# Side-chain substitutions in an antibody Fv against a colicin/pyocin immunity protein

The site considered here mixes acidic side chains with exposed leucines and phenylalanines, spread over helices and loops. A binder must cover the nonpolar surface without leaving the neighbouring carboxylates short of partners. The target was a colicin/pyocin immunity protein from Micromonosporaceae, and the binder an antibody Fv. All structures and binding effects described here were computed, and none was measured.

Target sequence: MDVGDDTKGRALELVRLLRDPRLPDSETDSLLVELVRITRCPHVSDLMFFRDPSLSDQEVVEQALSYRPFT

Starting Fv: VH: QVQLVQSGAEVRKPGASVKVSCKASGDIIIMLALSWVRQAPGQGLEWMGGINPVYGKVNYAQAFQGRVTITANESTSTAYMELSSLRSEDTAIYYCARRSAKNPTLLYWGAGTLVTVSS VL: DIQMTQSPSTLSASIGDRVTITCRASEGISNDLAWYQQKPGKAPKLLIYKASIRKSGAPSRFSGSGSGTDFTLTISSLQPDDFATYYCQQTYKIPYTFGGGTKLEIK

Co-folded model of the target and the binder:
């Protein structure tokens, strides 16, 4: 399965923005919606914020892009 | 914006069960863990349990272990909380609430479902 | 389970007063504490998370402080809209327990 460089690049940028502690919380929802839309991964916030040990930005993007919502 | 729509008020006799639903609507493409919180009349908030619908993991407060069952149907964006062996002390408003994106705080709340248990 | 003890249970105050509400955890919870405001007939509304960070839209007169076991919510100059019940919640570990609440009433 091939995902365009534009999609991966934008997803990585969004992960970096969302993980920046300076991001106002009023901006979180719109950036998260865009990230969910382009990765098709509805639980990407769990990948970014609720994993132990934490995932790198690239690992988040890779796992989100490989998400499949079936058995 | 996310809206959580809960099922209507319920009246039950002691010993019965009740099942409350919570449907997410609006722009709901983000799936976050959902919690159930109750509030008896004139009392404080009590966290009952929560579910992450993607992973299916359910956690219960010890006080409710064995009486509460939390489930979710991802295709309908609906979660359910079932409480069994009802007693008059279970009379309360039952809220569903959706987790914040970055931490376990509860950001989006339903309007609540009144469950009345009376003999 | 982590016990959250909130005091006072009821607080009477006048518009313009500085108000402080306290919350104590039975064990260390780092800064994993939230404050909620609840008005009659409404669901709670998140005000503060991580002990001291105001949720977007919360008035600047609300501030939170503390870490470990002892936490405070302060309203610097009480306004009519602030008469409500306030709850703390630990978000350190499941179950995410609430304090017993503080009802803030007009004097």
């Amino acid at each position: 399965m091939d995902v365009g460089d534009d999609t991966k690049g934008r997803a990585l940028e969004l992960v970096r923005l969302l993980r920046d502690p300076r991001l106002p919380d009023s901006e979180t929802d719109s950036l998260l919606v865009e990230l969910v839309r382009i990765t098709r991964c509805p639980h990407v916030s769990d990948l970014m914020f609720f994993r132990d040990p934490s995932l790198s930005d690239q690992e988040v993007v890779e796992q989100a892009l490989s998400y499949r919502p079936f058995t | 914006q996310v809206q959580l729509v809960q099922s209507g008020a319920e009246v039950r006799k002691p010993g019965a069960s009740v099942k409350v639903s919570c449907k997410a609507s609006g722009d709901i493409i983000i799936m976050l863990a959902l919690s159930w919180v109750r509030q008896a009349p004139g009392q404080g908030l009590e966290w009952m349990g929560g579910i992450n619908p993607v992973y299916g993991k359910v956690n219960y407060a010890q006080a409710f272990q064995g009486r509460v069952t939390i489930t979710a149907n991802e295709s309908t964006s609906t979660a359910y909380m079932e409480l069994s062996s009802l007693r008059s002390e279970d009379t309360a408003i039952y809220y569903c609430a959706r987790r914040s994106a970055k931490n376990p705080t509860l950001l989006y709340w339903g309007a609540g479902t009144l469950v009345t248990v009376s003999s | 389970d982590i016990q959250m003890t909130q005091s006072p249970s009821t607080l009477s105050a006048s518009i313009g007063d500085r108000v402080t509400i306290t919350c104590r955890a039975s064990e260390g919870i780092s800064n994993d504490l939230a404050w909620y405001q609840q008005k009659p007939g409404k669901a709670p509304k998140l005000l503060i998370y991580k002990a001291s960070i105001r949720k977007s839209g919360a008035p600047s007169r609300f501030s939170g402080s503390g870490s470990g076991t002892d936490f405070t919510l302060t309203i610097s100059s009480l306004q009519p809209d602030d008469f409500a019940t306030y709850y703390c919640q630990q978000t350190y570990k499941i179950p995410y327990t609430f304090g017993g609440g503080t009802k803030l009433e007009i004097k």

Numbering is sequential along each chain. The starting design was the initial running best.

## Trial 1. Heavy-chain K57T

K57, in CDR-H2, had no persistent contact with the target. Predicted binding was essentially unchanged, and the running best was kept. Threonine made no lasting contact either, so this charge probably contributed little.

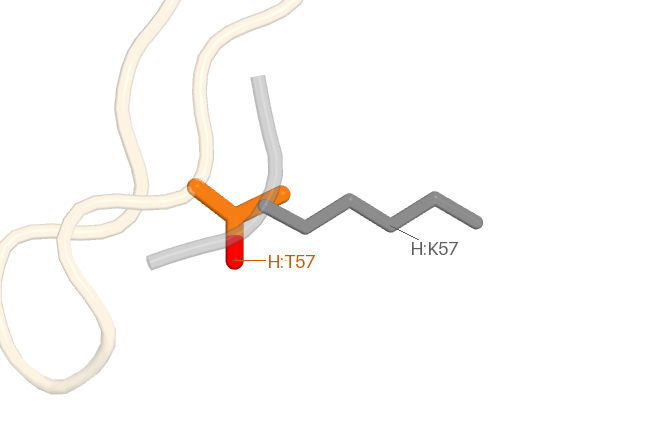
Heavy-chain K57T, with the old side chain gray and the new one orange; target residues, blue in the close-ups, are too distant to appear here. In every panel, a dashed line is a polar contact in that particular model; the text follows the consensus of the predictions, so the two can differ.

## Trial 2. Heavy-chain V54L and R99Y, light-chain S56Y

V54 lay against target H43, while R99 formed a salt bridge with target D46 and touched F50. S56 met target D25 and S26. The variant ranked far worse and gave no reliable pose. Loss of the salt bridge may have mattered, but the substitutions could not be separated.

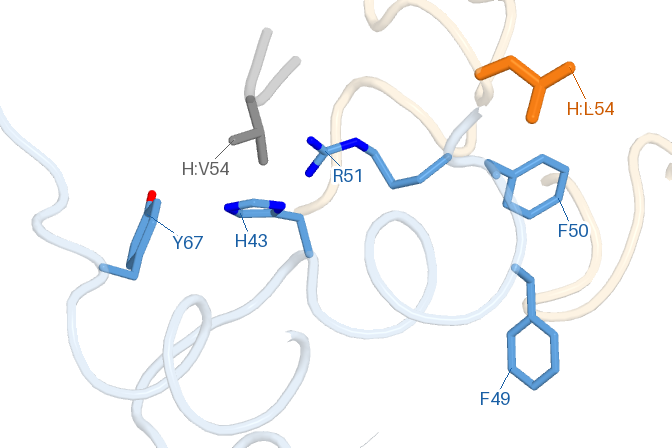
Heavy-chain V54L near target H43, F49 and F50, overlaid on the earlier pose.

## Trial 3. Heavy-chain A101V, K102R and L107A

In CDR-H3, A101 only grazed the target and L107 had no lasting contact. K102 hydrogen-bonded to the target L18 backbone and rested on T28 and F49. This design was predicted to bind more tightly and became the running best.

V101 packed against target T28, D29 and L32, while A107 stayed clear. R102 kept the lysine's contacts and added hydrogen bonds to the target D20 and L23 backbones and a salt bridge with D25. A guanidinium group can serve several acceptors at once, which plausibly helped, although no substitution was isolated.

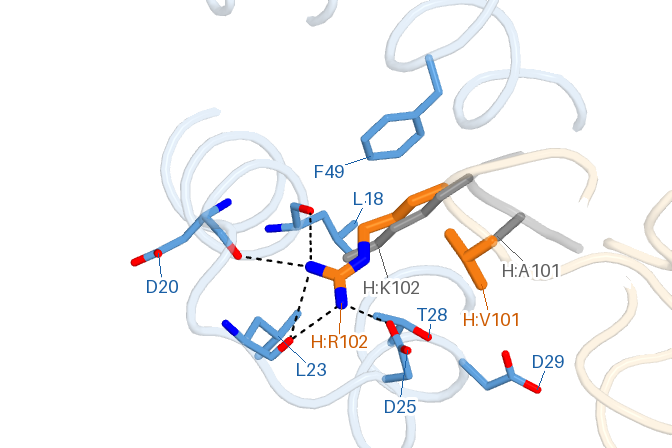
Heavy-chain K102R and A101V among target L18, D20, L23, D25, T28, D29 and F49.

## Trial 4. Heavy-chain R99L

R99 paired with target D46, hydrogen-bonded to S45 and leaned on F50. Predicted binding was sharply reduced. Leucine held none of these contacts, suggesting that the position needed arginine's reach and charge.

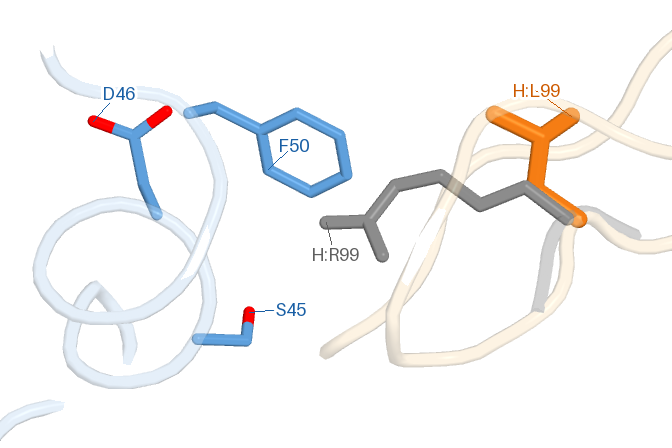
Heavy-chain R99L beside target S45, D46 and F50.

## Trial 5. Heavy-chain I29Y, I30Y and R102K

In CDR-H1, I29 packed against target V36 and I30 brushed it. R102 linked target L18, D20, L23 and D25. The combination ranked worse. Neither tyrosine engaged the target, and lysine retained only L18 and F49, so either region could have been responsible.

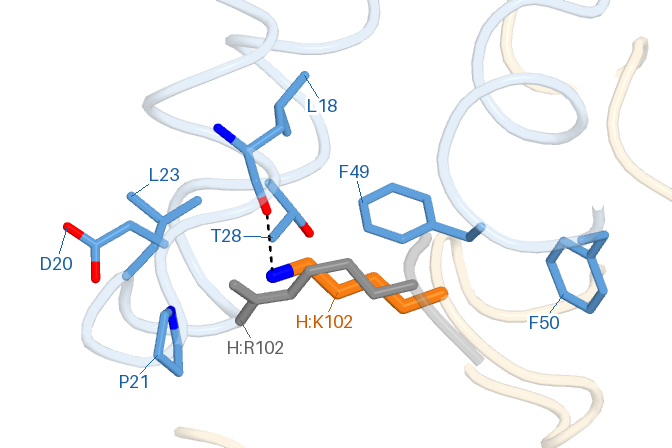
Heavy-chain R102K near target L18, D20, L23 and F49.

## Trial 6. Heavy-chain L32G, R98G and R102Y

Heavy-chain L32 touched target L32, and R98 and R102 paired with target D29 and D25, respectively. The result ranked far worse, with no dependable pose. Removing these positive charges probably hurt, and the glycines may also have loosened the loops.

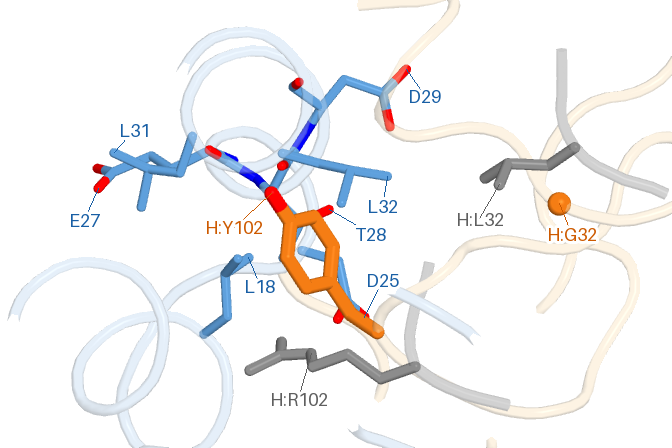
Heavy-chain R102Y and L32G overlaid on the earlier pose, near target D25, D29 and L32.

## Trial 7. Heavy-chain V54N

V54 rested on target P42 and H43. The variant ranked about level with the running best, which was retained. Asparagine only skimmed target D46, and heavy-chain Y55 lost its hydrogen bonds to target H43 and D46. These CDR-H2 contacts therefore seemed to carry little weight.

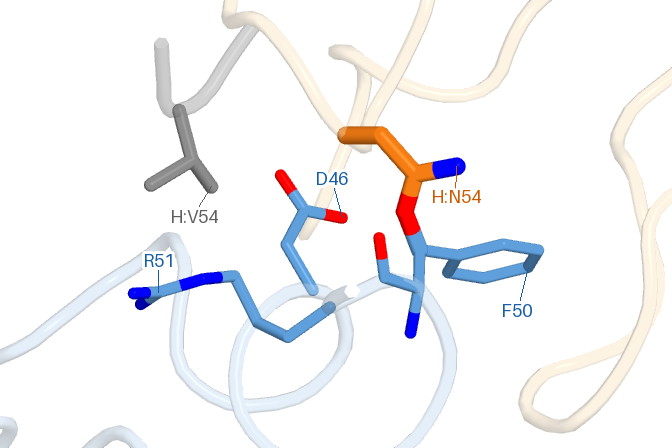
Heavy-chain V54N near target D46, F50 and R51, with the old binder overlaid on the new pose.

## Trial 8. Heavy-chain P104H

P104, in CDR-H3, lay against target F50. Predicted binding was improved, and this design became the running best. Histidine also packed on F50, while heavy-chain M31 and Y108 gained packing against target V36 and D29. An aromatic ring may suit phenylalanine better, or removing proline may have relaxed the loop; the contacts did not settle which.

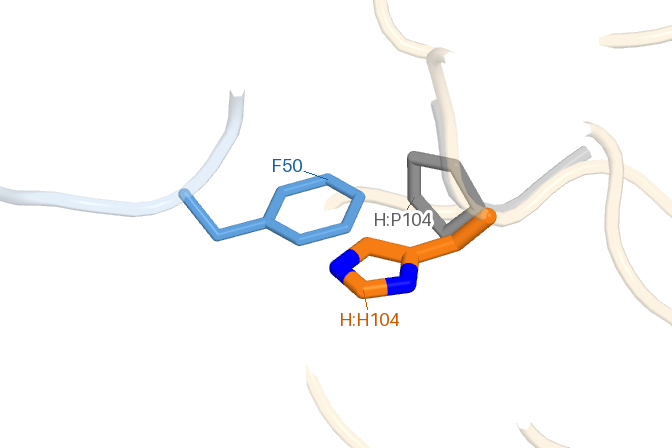
Heavy-chain P104H beside target F50.

## Trial 9. Heavy-chain R102W

R102 bound the target L18, D20 and L23 backbones and the D25 carboxylate. The variant was predicted to bind much more weakly. Tryptophan kept the L18 hydrogen bond and packed against target L23, D25, T28 and F49, but lost the other polar links. Added bulk apparently could not replace charge and multiple donors.

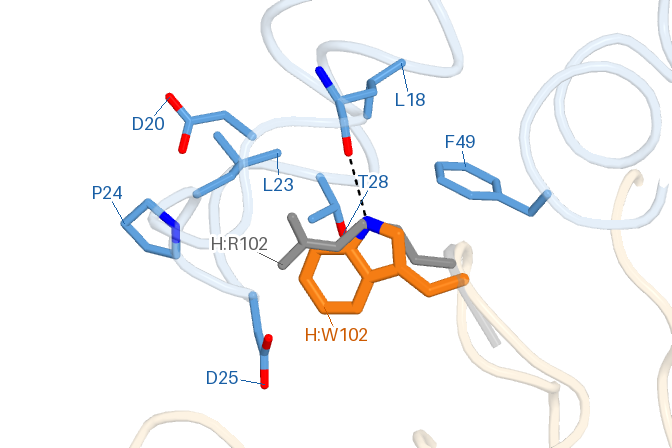
Heavy-chain R102W among target L18, D20, L23, D25, T28 and F49.

## Trial 10. Heavy-chain R102M and H104I, light-chain Y49K

R102 and the framework residue Y49 both engaged target D25, and H104 touched target F50. Predicted binding was greatly reduced. Methionine retained only target F49, and isoleucine still met F50. K49 formed a salt bridge with D25, which suggested that supplying a charge nearby could not offset the combined losses.

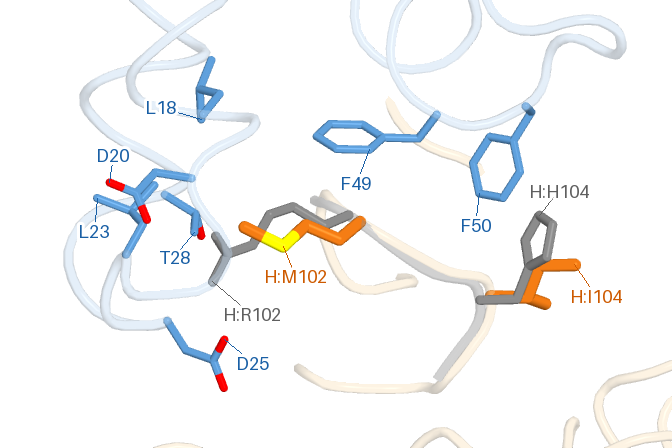
Heavy-chain R102M and H104I near target L18, D25, F49 and F50.

## Trial 11. Heavy-chain R98K and V101W, light-chain Y49Q

R98 paired with target D29, V101 sat against target T28, D29 and L32, and Y49 hydrogen-bonded to target D25. The design ranked far worse. Lysine preserved the salt bridge, glutamine disengaged, and tryptophan reached target L18, S45 and F49. The pose shifted, however, and heavy-chain R99 lost target S45 and D46, possibly because the indole displaced the loop.

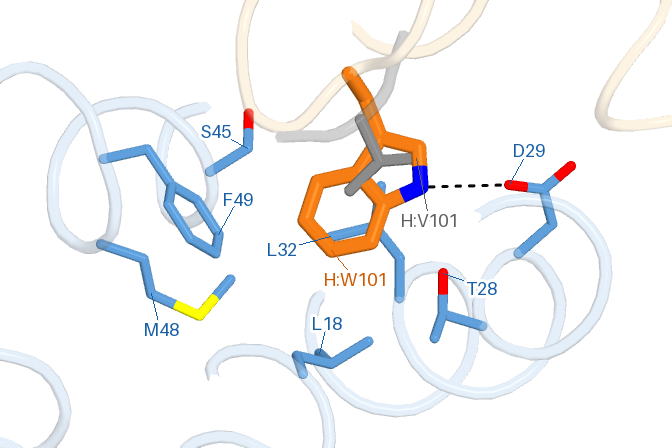
Heavy-chain V101W among target L18, T28, D29, L32, S45 and F49.

## Trial 12. Heavy-chain R102K, N103D and H104A

R102 held its polar network around target D25, while N103 grazed target F50 and H104 packed against it. Predicted binding fell steeply. Lysine again kept only target L18 and F49, and D103 and A104 scarcely reached F50. Heavy-chain R98 also lost target D29. Reduced packing and a new negative charge near an acidic surface may both have contributed.

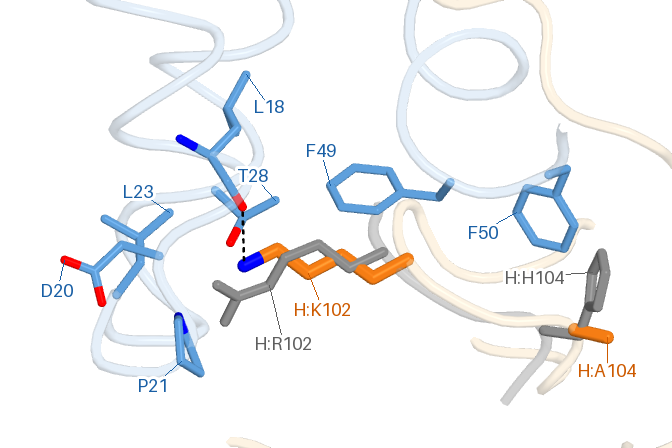
Heavy-chain R102K and H104A near target L18, D20, F49 and F50.

## Trial 13. Heavy-chain V101W

V101 fitted against target T28, D29 and L32. With this substitution alone, the Fv was predicted to bind far more weakly. Tryptophan packed only on target L32, the pose moved, and heavy-chain R99 lost target S45. Together with trial 11, this suggested too little room for an indole.

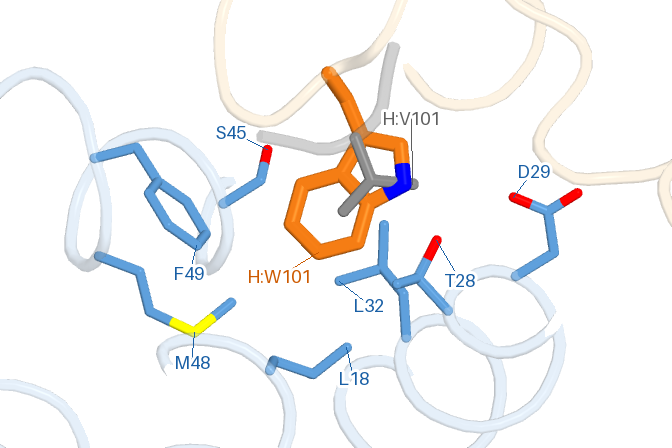
Heavy-chain V101W beside target T28, D29 and L32.

## Trial 14. Heavy-chain M31L, N103L and Y108T

M31 touched target V36, N103 skimmed target F50, and Y108 lay against target D29. The variant ranked far worse. No credible pose emerged, so contacts could not explain the decline.

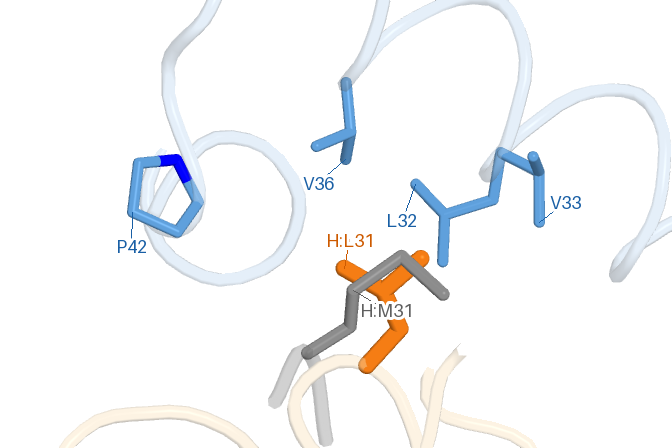
Heavy-chain M31L near target L32, V33, V36 and P42.

## Trial 15. Heavy-chain Y55F and Y108Q, light-chain Y49H

Y55, Y108 and Y49 contacted target H43, D29 and D25, respectively. Predicted binding was much reduced, and the pose was uncertain. Because the Y55 hydrogen bond had seemed dispensable in trial 7, loss of that hydroxyl alone was an unlikely explanation.

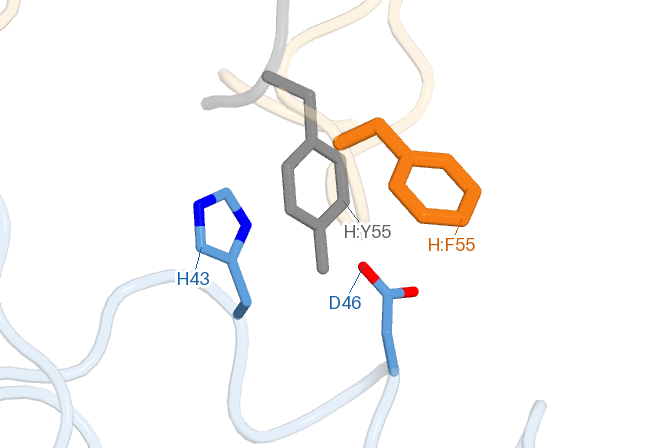
Heavy-chain Y55F beside target H43 and D46.

## Trial 16. Heavy-chain V54P and R102S, light-chain Y49W

V54 touched target P42, while R102 and Y49 shared target D25. This combination ranked far below the running best. Proline packed against target P42 and H43, but serine kept only F49 and tryptophan made no lasting contact. Losing these polar partners of D25 probably contributed.

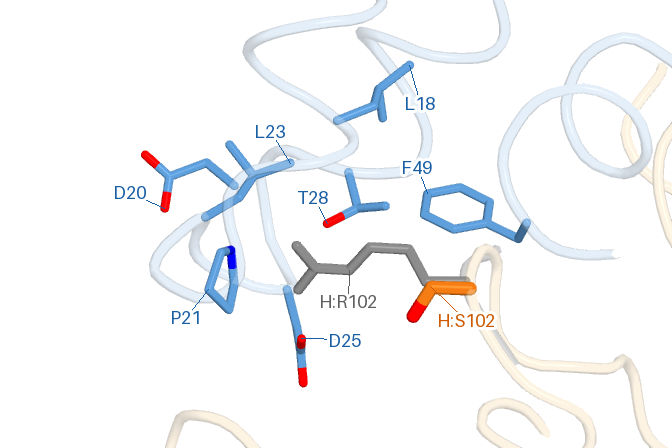
Heavy-chain R102S near target L18, D20, L23, D25 and F49.

## Trial 17. Heavy-chain Y55W, R102K and N103Y

Y55 bonded to target H43, R102 bridged target D25 and the nearby backbone, and N103 brushed target F50. Much weaker binding was predicted. Tryptophan disengaged, tyrosine still only brushed F50, and lysine again missed target D20, L23 and D25. The larger rings thus seemed to offer nothing in compensation.

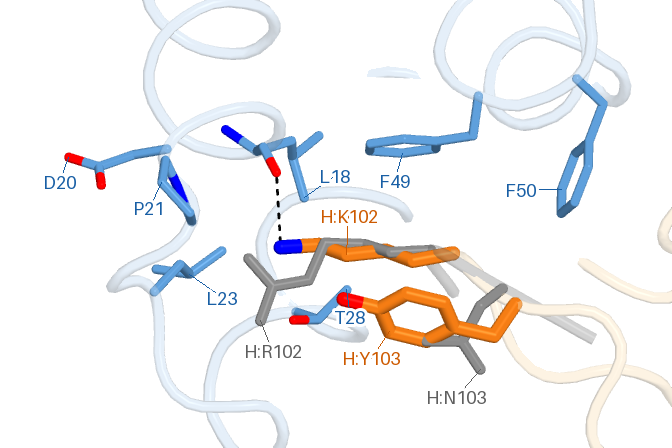
Heavy-chain R102K and N103Y near target L18, D20, F49 and F50.

## The final design and the preferences of the site

The best design was that of trial 8, carrying heavy-chain A101V, K102R, P104H and L107A. It ranked far better than the start, and its interface was predicted with confidence.

Final Fv: VH: QVQLVQSGAEVRKPGASVKVSCKASGDIIIMLALSWVRQAPGQGLEWMGGINPVYGKVNYAQAFQGRVTITANESTSTAYMELSSLRSEDTAIYYCARRSVRNHTLAYWGAGTLVTVSS VL: DIQMTQSPSTLSASIGDRVTITCRASEGISNDLAWYQQKPGKAPKLLIYKASIRKSGAPSRFSGSGSGTDFTLTISSLQPDDFATYYCQQTYKIPYTFGGGTKLEIK

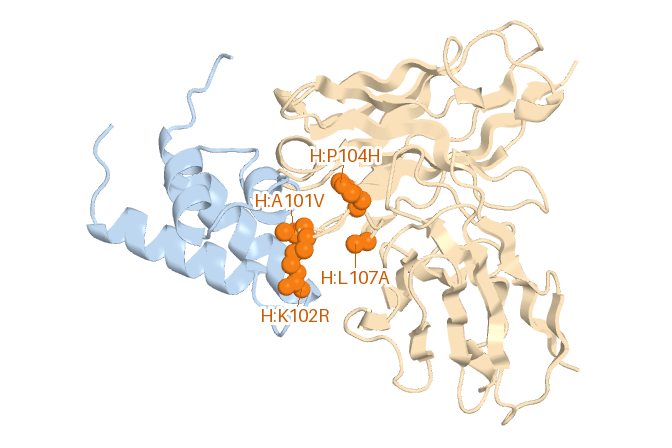
The final complex, with the target pale blue, the binder pale orange and the side chains differing from the start as orange spheres.

The predictions favored an interface led by CDR-H3, with positive charges facing the target's aspartates. Single substitutions supported arginine at heavy-chain 99, against target D46, and at heavy-chain 102, against target D25 and the adjoining backbone. Heavy-chain R98 paired with target D29, although it was never tested alone. Packing was best served by a compact valine at heavy-chain 101, against target T28 and L32, and by histidine at heavy-chain 104, against target F50.

Heavy-chain Y108 and light-chain Y49 appeared worth keeping, though they were changed only in combinations, whereas heavy-chain 54 and 57 each tolerated a polar substitution. The predictions argued against replacing the arginines with uncharged residues, returning to lysine at heavy-chain 102, or placing tryptophan at heavy-chain 101.